Side-chain swaps in an antibody Fv modelled against a RING-type E3 ubiquitin transferase

The target was a RING-type E3 ubiquitin transferase from Euteleostomi, possibly a single domain of the protein. The site combined charged helical surfaces with loops bearing cysteine, hydrophobic and basic residues.

Target sequence: MHLSAQANEASSPSQDLSDLPMEEQLRRLQEERTCKVCMDKEVNMVFIPCGHLVVCKECAPSLRKCPICRGLVKGTVRTFLS

Starting Fv: VH: EVQLVESGGGLVQPGGSLRLSCAASGFTDGILADHWVRQAPGKGLEWVASISLISGRTYYADSVKGRFTISADTSKNTAYLQMNSLRAEDTAVYYCARITDILALAYWGQGTLVTVSS VL: DIQMTQSPSSLSASVGDRVTITCRASQSRILFLAWYQQKPGKAPKLLIYSASNLQSGVPSRFSGSRSGTDFTLTISSLQPEDFATYYCQQSNSFPYTFGQGTKVEIK

A model of the two together, with the target as the first chain:
Amino acid sequence: MHLSAQANEASSPSQDLSDLPMEEQLRRLQEERTCKVCMDKEVNMVFIPCGHLVVCKECAPSLRKCPICRGLVKGTVRTFLS
Amino acid sequence: EVQLVESGGGLVQPGGSLRLSCAASGFTDGILADHWVRQAPGKGLEWVASISLISGRTYYADSVKGRFTISADTSKNTAYLQMNSLRAEDTAVYYCARITDILALAYWGQGTLVTVSS
Amino acid sequence: DIQMTQSPSSLSASVGDRVTITCRASQSRILFLAWYQQKPGKAPKLLIYSASNLQSGVPSRFSGSRSGTDFTLTISSLQPEDFATYYCQQSNSFPYTFGQGTKVEIK
């Protein structure tokens, strides 16, 4: 019920990613995954405790605060997208 | 006190060149990127160019690609915008802006006017 | 390119009014949205970052929210110093794009 209602709103005919050609879907997913600090490498580091996924492995050590929320970074965890 | 100061604007003929400077002072750390944003008289804001101060990677608006070059000299705490092959539609106030600790333009200079006219 | 469509393009309101400005993104999954205030002859000033976070030093009458692709700036009780033009801006992907602006006139 909640999943159906939320899925219905999420799947409404707005500009959802699934409405685009496959090549454009892939391009947008890759852009979303670009590190927002170096603007080059792939995002793969989660900040602890805020949980935001926003930077690459190379940029994470240079940040004391999360660039989304300003939360103090107490640790980082590398993610692997499958 | 944190400050960004643009300079280098002026009147130039079409096809000419200008180099804008953005001198930063008072920033202690956490500097991530510099940007140029322009505003034509009576118009809205238009992003022009960005440079990551971490990687040196640059990005440009389609309207300026191949004509403008953003760069930074971290030893002088200064960003630059080299503008070549200027056109009348490049007439605007040019602001520099800086990203430090969050992904939004928290710091802005007061702008420098560029007028491209015959 | 991500287009940001702002509405209304202008409005007039009285001191004390609740003012709402909307910015609609041309695609979903926009996380990095900011709101700026610009007074005549001045540089823009950051009000809201990451859709809903209030920038330091900005009065608490300003707030931001999101519903799907719609982002909203609210001024809960308009003050005379709030006469300005307001812009949204996405920084999710290049080219970074601004809405066309909303001019707020106090009268």

All structures and binding outcomes came from prediction, not measurement. Numbering ran sequentially along each chain. Binder residues are marked heavy or light, and unmarked residues belong to the target.

1. The predicted verdict on light Q27R, in CDR-L1, was unchanged binding. The glutamine had hydrogen-bonded to target R28, whereas the arginine formed a salt bridge with target E32 in a shifted pose. One polar contact apparently paid for the other, and the starting Fv remained the current lead.

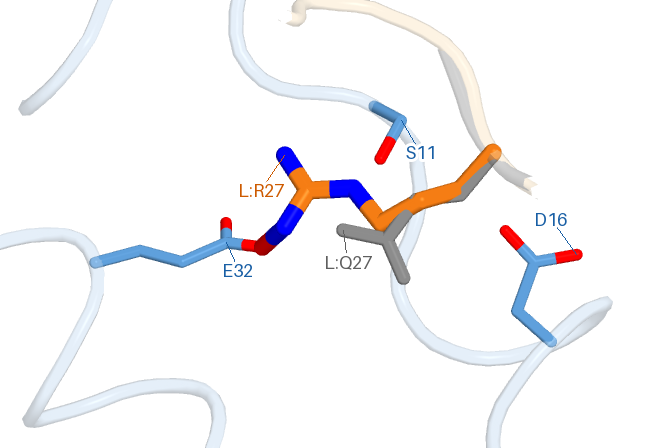
Light Q27R near target S11, D16 and E32, with the old binder laid onto the new pose (old side chain gray, new orange, target residues blue). The close-ups each come from a single predicted structure, whose polar contacts are dashed; some don't hold up in repeat predictions, and the text doesn't count them.

2. Against the target, the light N53F form was predicted to outperform the current lead, and replaced it. This CDR-L2 asparagine had no stable partner, but the phenylalanine lay against target C69 and R70, probably covering unused surface. As the pose shifted, heavy Y59 and heavy D101 gained hydrogen bonds and heavy S52 lost its contacts.

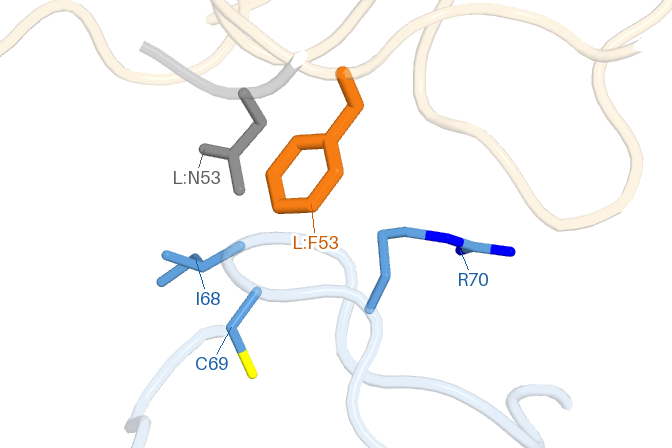
Light N53F with target I68, C69 and R70.

3. Under heavy L32R, heavy S55F, light Y49V and light F53N, the interface was expected to weaken, and the set was dropped. Heavy R32 kept V37 and hydrogen-bonded to S62, while heavy F55 reached C38, K41 and E58. However, the short framework valine at light 49 lost R70, and light N53 lost C69. Removing both rings beside R70 may have outweighed the gains, although no swap was isolated.

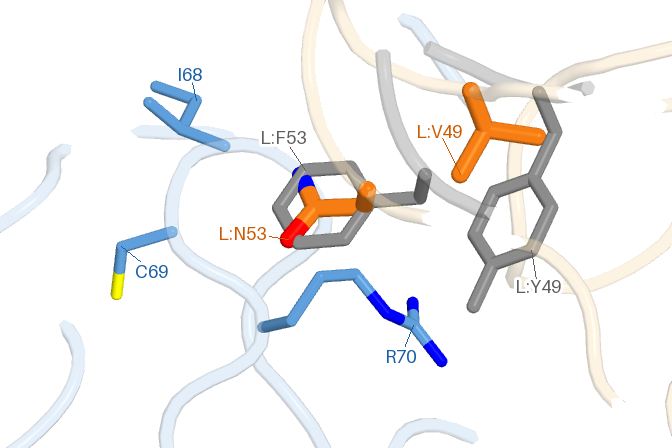
Light F53N and light Y49V with target I68, C69 and R70.

4. Heavy R57T, heavy I102V and light F32T, versus the current lead, were computed as equivalent and were not kept. Heavy T57 exchanged a salt bridge with D40 for contact with M39, and heavy V102 settled against P67 and R70. Light T32 only grazed I68, where the ring had covered K36, V54, P67 and I68. Gains and losses seemed to cancel in the altered pose.

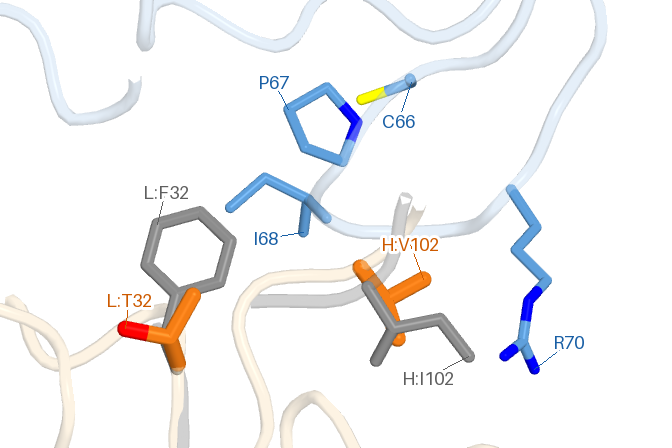
Light F32T and heavy I102V near target P67, I68 and R70, with the old binder overlaid on the new pose.

5. For heavy D101E, in CDR-H3, the computed verdict was unchanged binding, so the current lead stood. The aspartate had paired with target R70, while the longer glutamate paired with R64 and touched L63. The acid had changed arginine partners with no evident net benefit.

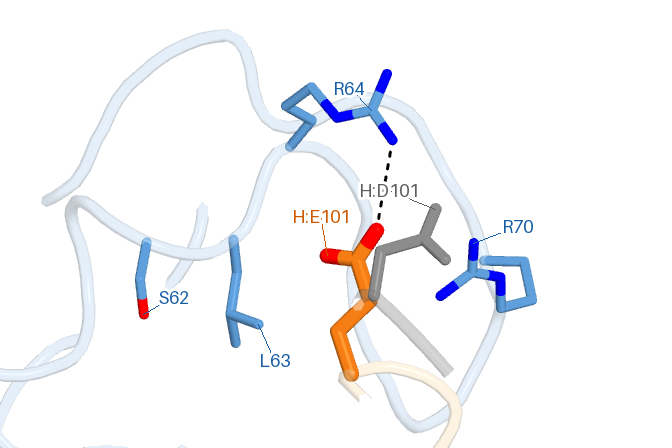
Heavy D101E with target L63, R64 and R70.

6. The form carrying light R29E, light L31V, light F32V and light S93R was predicted to perform on a par with the current lead, and was set aside. Light E29 lost the salt bridge to target E32, but light R93 supplied one from CDR-L3, plausibly compensating. Light V31 kept I68, while light V32 gave up most of the ring's contacts.

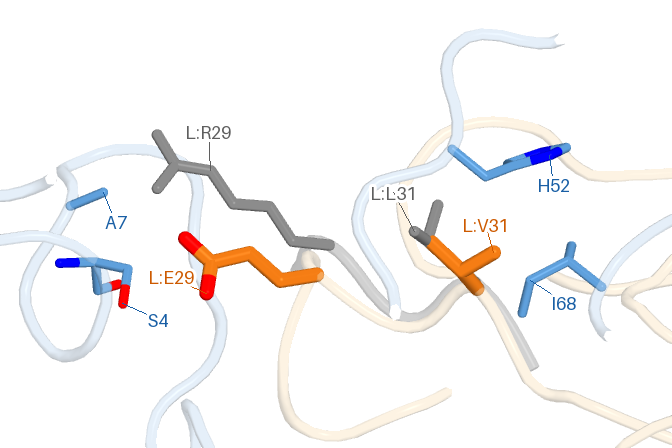
Light R29E and light L31V near target S4, A7, H52 and I68, with the old binder overlaid on the new pose.

7. Under light Y49L, the modelled interface became neither stronger nor weaker, and the tyrosine stayed. Leucine still rested against target R70, although heavy D101 lost its salt bridge there. This framework position apparently did not need a ring to reach the arginine.

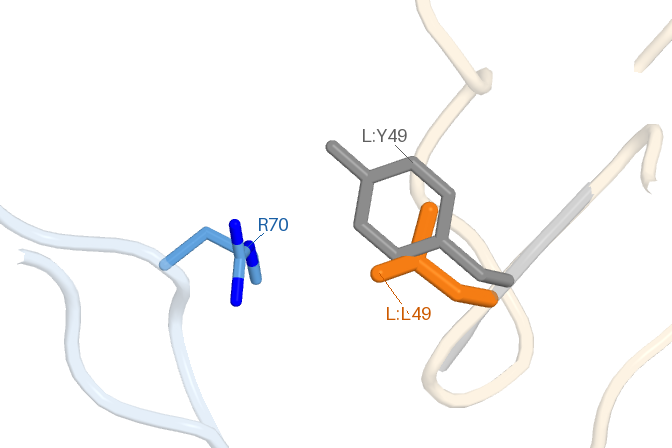
Light Y49L with target R70.

8. Compared with the current lead, heavy R57G, heavy Y59E and light F32Y gave weaker predicted binding and were discarded. In CDR-H2, the glycine forfeited the D40 salt bridge. Heavy E59 lost the tyrosine's hydrogen bonds to the C38 and M39 backbone and brought a negative charge near target E31. Light Y32 kept the ring's contacts except P67. Lost bonds and repulsion were plausible causes, but could not be separated.

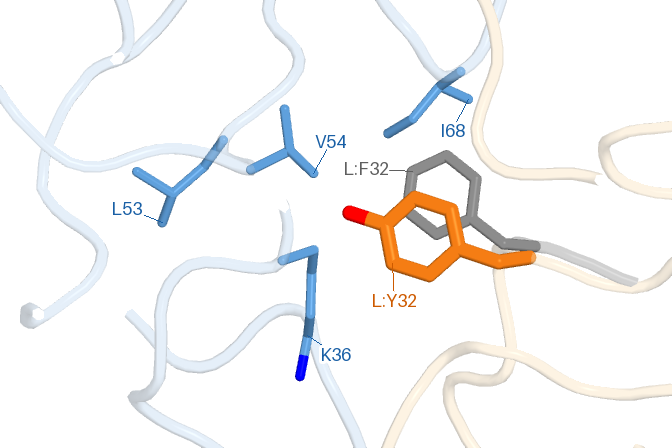
Light F32Y near target K36, V54 and I68, with the old binder overlaid on the new pose.

9. The predicted verdict on heavy D101E, light L31Y and light Y96F was improved binding, and this design became the current lead. Heavy E101 left R70 for a salt bridge with R64 and hydrogen bonds to the R64 and K65 backbone. Light F96, lacking the hydroxyl, sat more fully against the nonpolar M39, whereas light Y31 merely brushed I68, which the leucine had lain against. Since heavy D101E alone had been neutral, the gain probably required at least one light-chain swap.

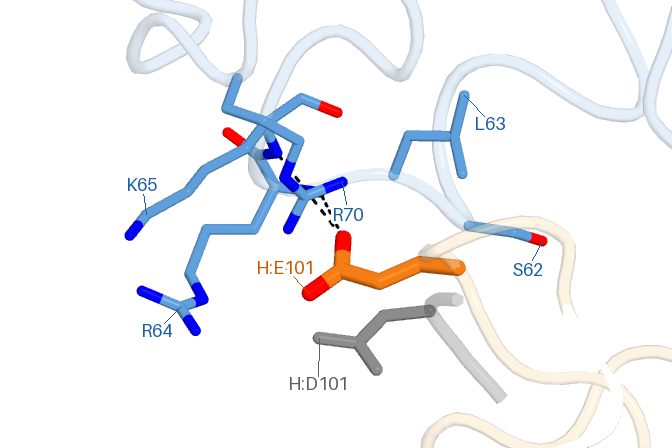
Heavy D101E with target R64, K65 and R70.

10. Against the target, the form with heavy S55T, heavy I102T and light F32L was computed to match the current lead, which was retained. The threonines made only glancing contact with C38 and R70, respectively. Light L32 kept K36 but released P67 and I68, a loss perhaps offset as light Y31 closed onto I68.

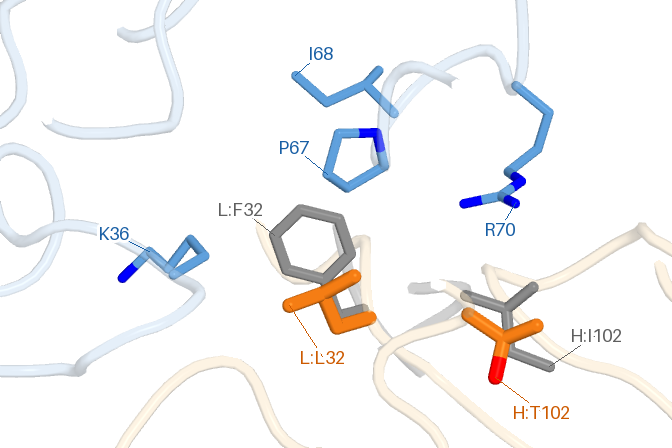
Light F32L and heavy I102T with target K36, P67, I68 and R70.

11. Under light F32L alone, the interface was expected to be no stronger or weaker, leaving the current lead in place. The leucine again touched only K36, and light F96 lost M39, but light Y31 spread over V54, P67 and I68. The neighbouring CDR-L1 ring thus appeared able to take over this hydrophobic patch.

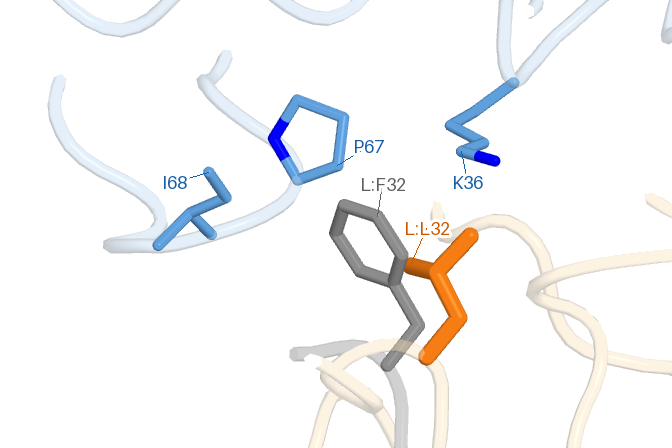
Light F32L with target K36, P67 and I68.

12. Heavy L103Q, versus the current lead, was predicted to bind more weakly and was rejected. The CDR-H3 leucine had nestled against target K36 and P67, whereas the glutamine only skimmed them and V37 in a shifted pose. A polar amide probably suited the proline ring and the lysine's hydrocarbon stem less well.

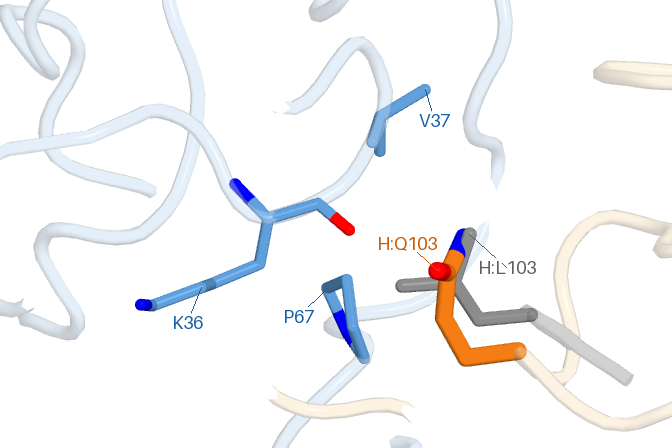
Heavy L103Q with target K36, V37 and P67.

13. The computed verdict on light F94I, in CDR-L3, was improved binding, and the swap joined the current lead. Both side chains lay against target M39, so the contacts did not explain the gain. A branched aliphatic group may simply have fitted the flexible methionine better.

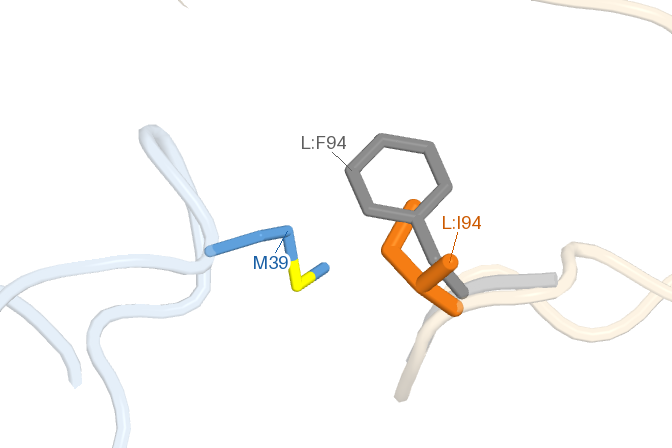
Light F94I with target M39.

14. The heavy L32E form was predicted to perform worse than the current lead and was not kept. The CDR-H1 leucine had rested on target V37, but the glutamate found no lasting partner, consistent with a charge being ill suited to a nonpolar spot. The pose moved, and heavy E101 lost its hydrogen bonds to the R64 and K65 backbone while gaining a salt bridge with R70.

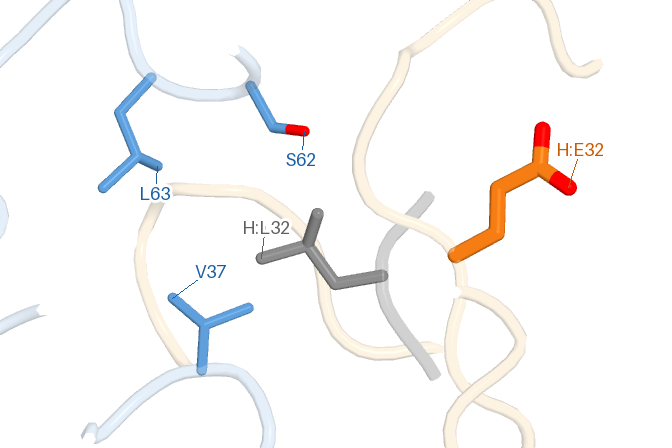
Heavy L32E with target V37, S62 and L63.

15. Under heavy L32E, heavy I102N, light R29G and light F53R, the modelled interface became far weaker, and the design was abandoned. The Fv could not be placed reliably, so its new contacts were unknown. The replaced residues had touched target V37, E32, C69 and R70, and disturbing these together probably compounded the cost of heavy L32E alone.

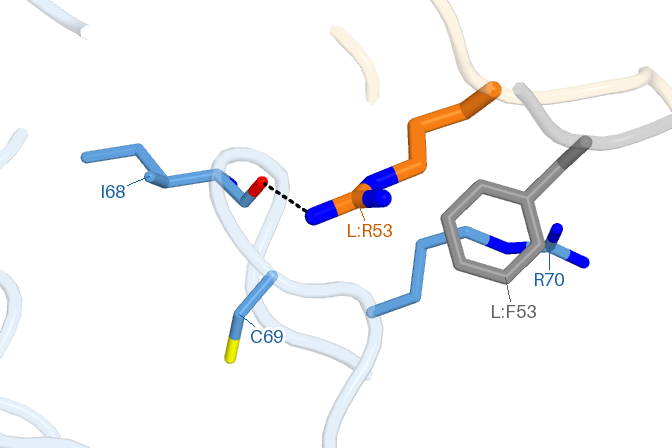
Light F53R with target I68, C69 and R70.

16. Relative to the current lead, heavy S52V, light R29N, light F32L and light S93A gave stronger predicted binding, and all were carried forward. Heavy V52 met C38, where the serine had been idle. Light N29 held target E32 by a hydrogen bond instead of a salt bridge, and light A93 stayed against E31 without the serine's hydrogen bond. Light L32 kept only K36, while light Y31 gained K36 and V54. Light F32L had been neutral on an earlier lead, but no single swap could be credited.

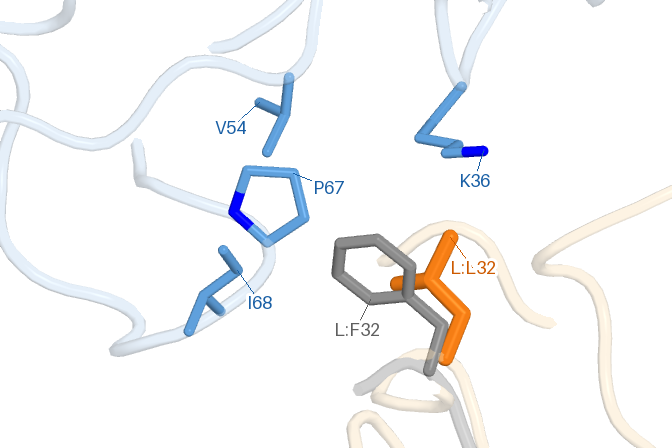
Light F32L with target K36, V54, P67 and I68.

17. For heavy L32Y, the predicted verdict was reduced binding, and the leucine was retained. The tyrosine lost target V37 and S62, which heavy I31 took up, and heavy E101 lost its hydrogen bond to the R64 backbone. The rigid ring probably fitted this spot poorly.

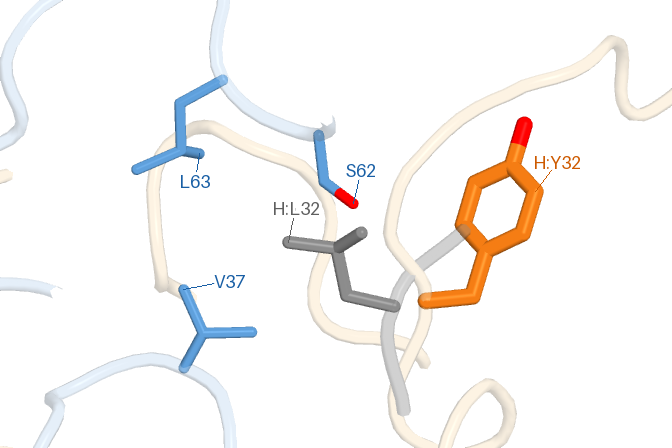
Heavy L32Y with target V37, S62 and L63.

Design 16 was the best overall, with predicted binding far better than at the start and an interface modelled with moderate confidence. It carried heavy S52V and D101E together with light R29N, L31Y, F32L, N53F, S93A, F94I and Y96F.

Final Fv: VH: EVQLVESGGGLVQPGGSLRLSCAASGFTDGILADHWVRQAPGKGLEWVASIVLISGRTYYADSVKGRFTISADTSKNTAYLQMNSLRAEDTAVYYCARITEILALAYWGQGTLVTVSS VL: DIQMTQSPSSLSASVGDRVTITCRASQSNIYLLAWYQQKPGKAPKLLIYSASFLQSGVPSRFSGSRSGTDFTLTISSLQPEDFATYYCQQSNAIPFTFGQGTKVEIK

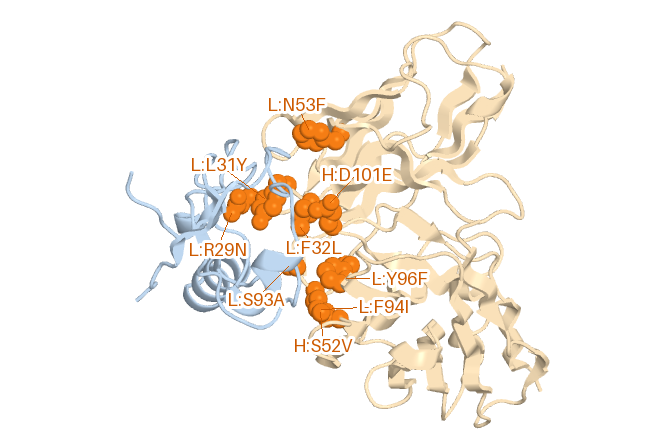
The final complex, with the target pale blue, the binder pale orange and side chains that differ from the start as orange spheres.

The predictions favored well-fitted hydrophobic side chains on the target's loops: leucine at heavy 32 against V37, leucine at heavy 103 against K36 and P67, phenylalanine at light 53 against C69 and R70, and isoleucine at light 94 against M39. Each was supported by a single swap. Support came only from combinations for heavy V52 on C38, light F96 on M39 and light Y31 on V54 and I68. The same held for the polar contacts of heavy R57 with D40, heavy Y59 with the C38 and M39 backbone, and heavy E101 with R64. Light 32 tolerated smaller residues, and contacts with target R28 and E32 appeared exchangeable.

The predictions argued against glutamate or tyrosine at heavy 32 and glutamine at heavy 103. Less certainly, they also disfavored an acid at heavy 59 near target E31, and stripping the hydrophobic cover from around target R70.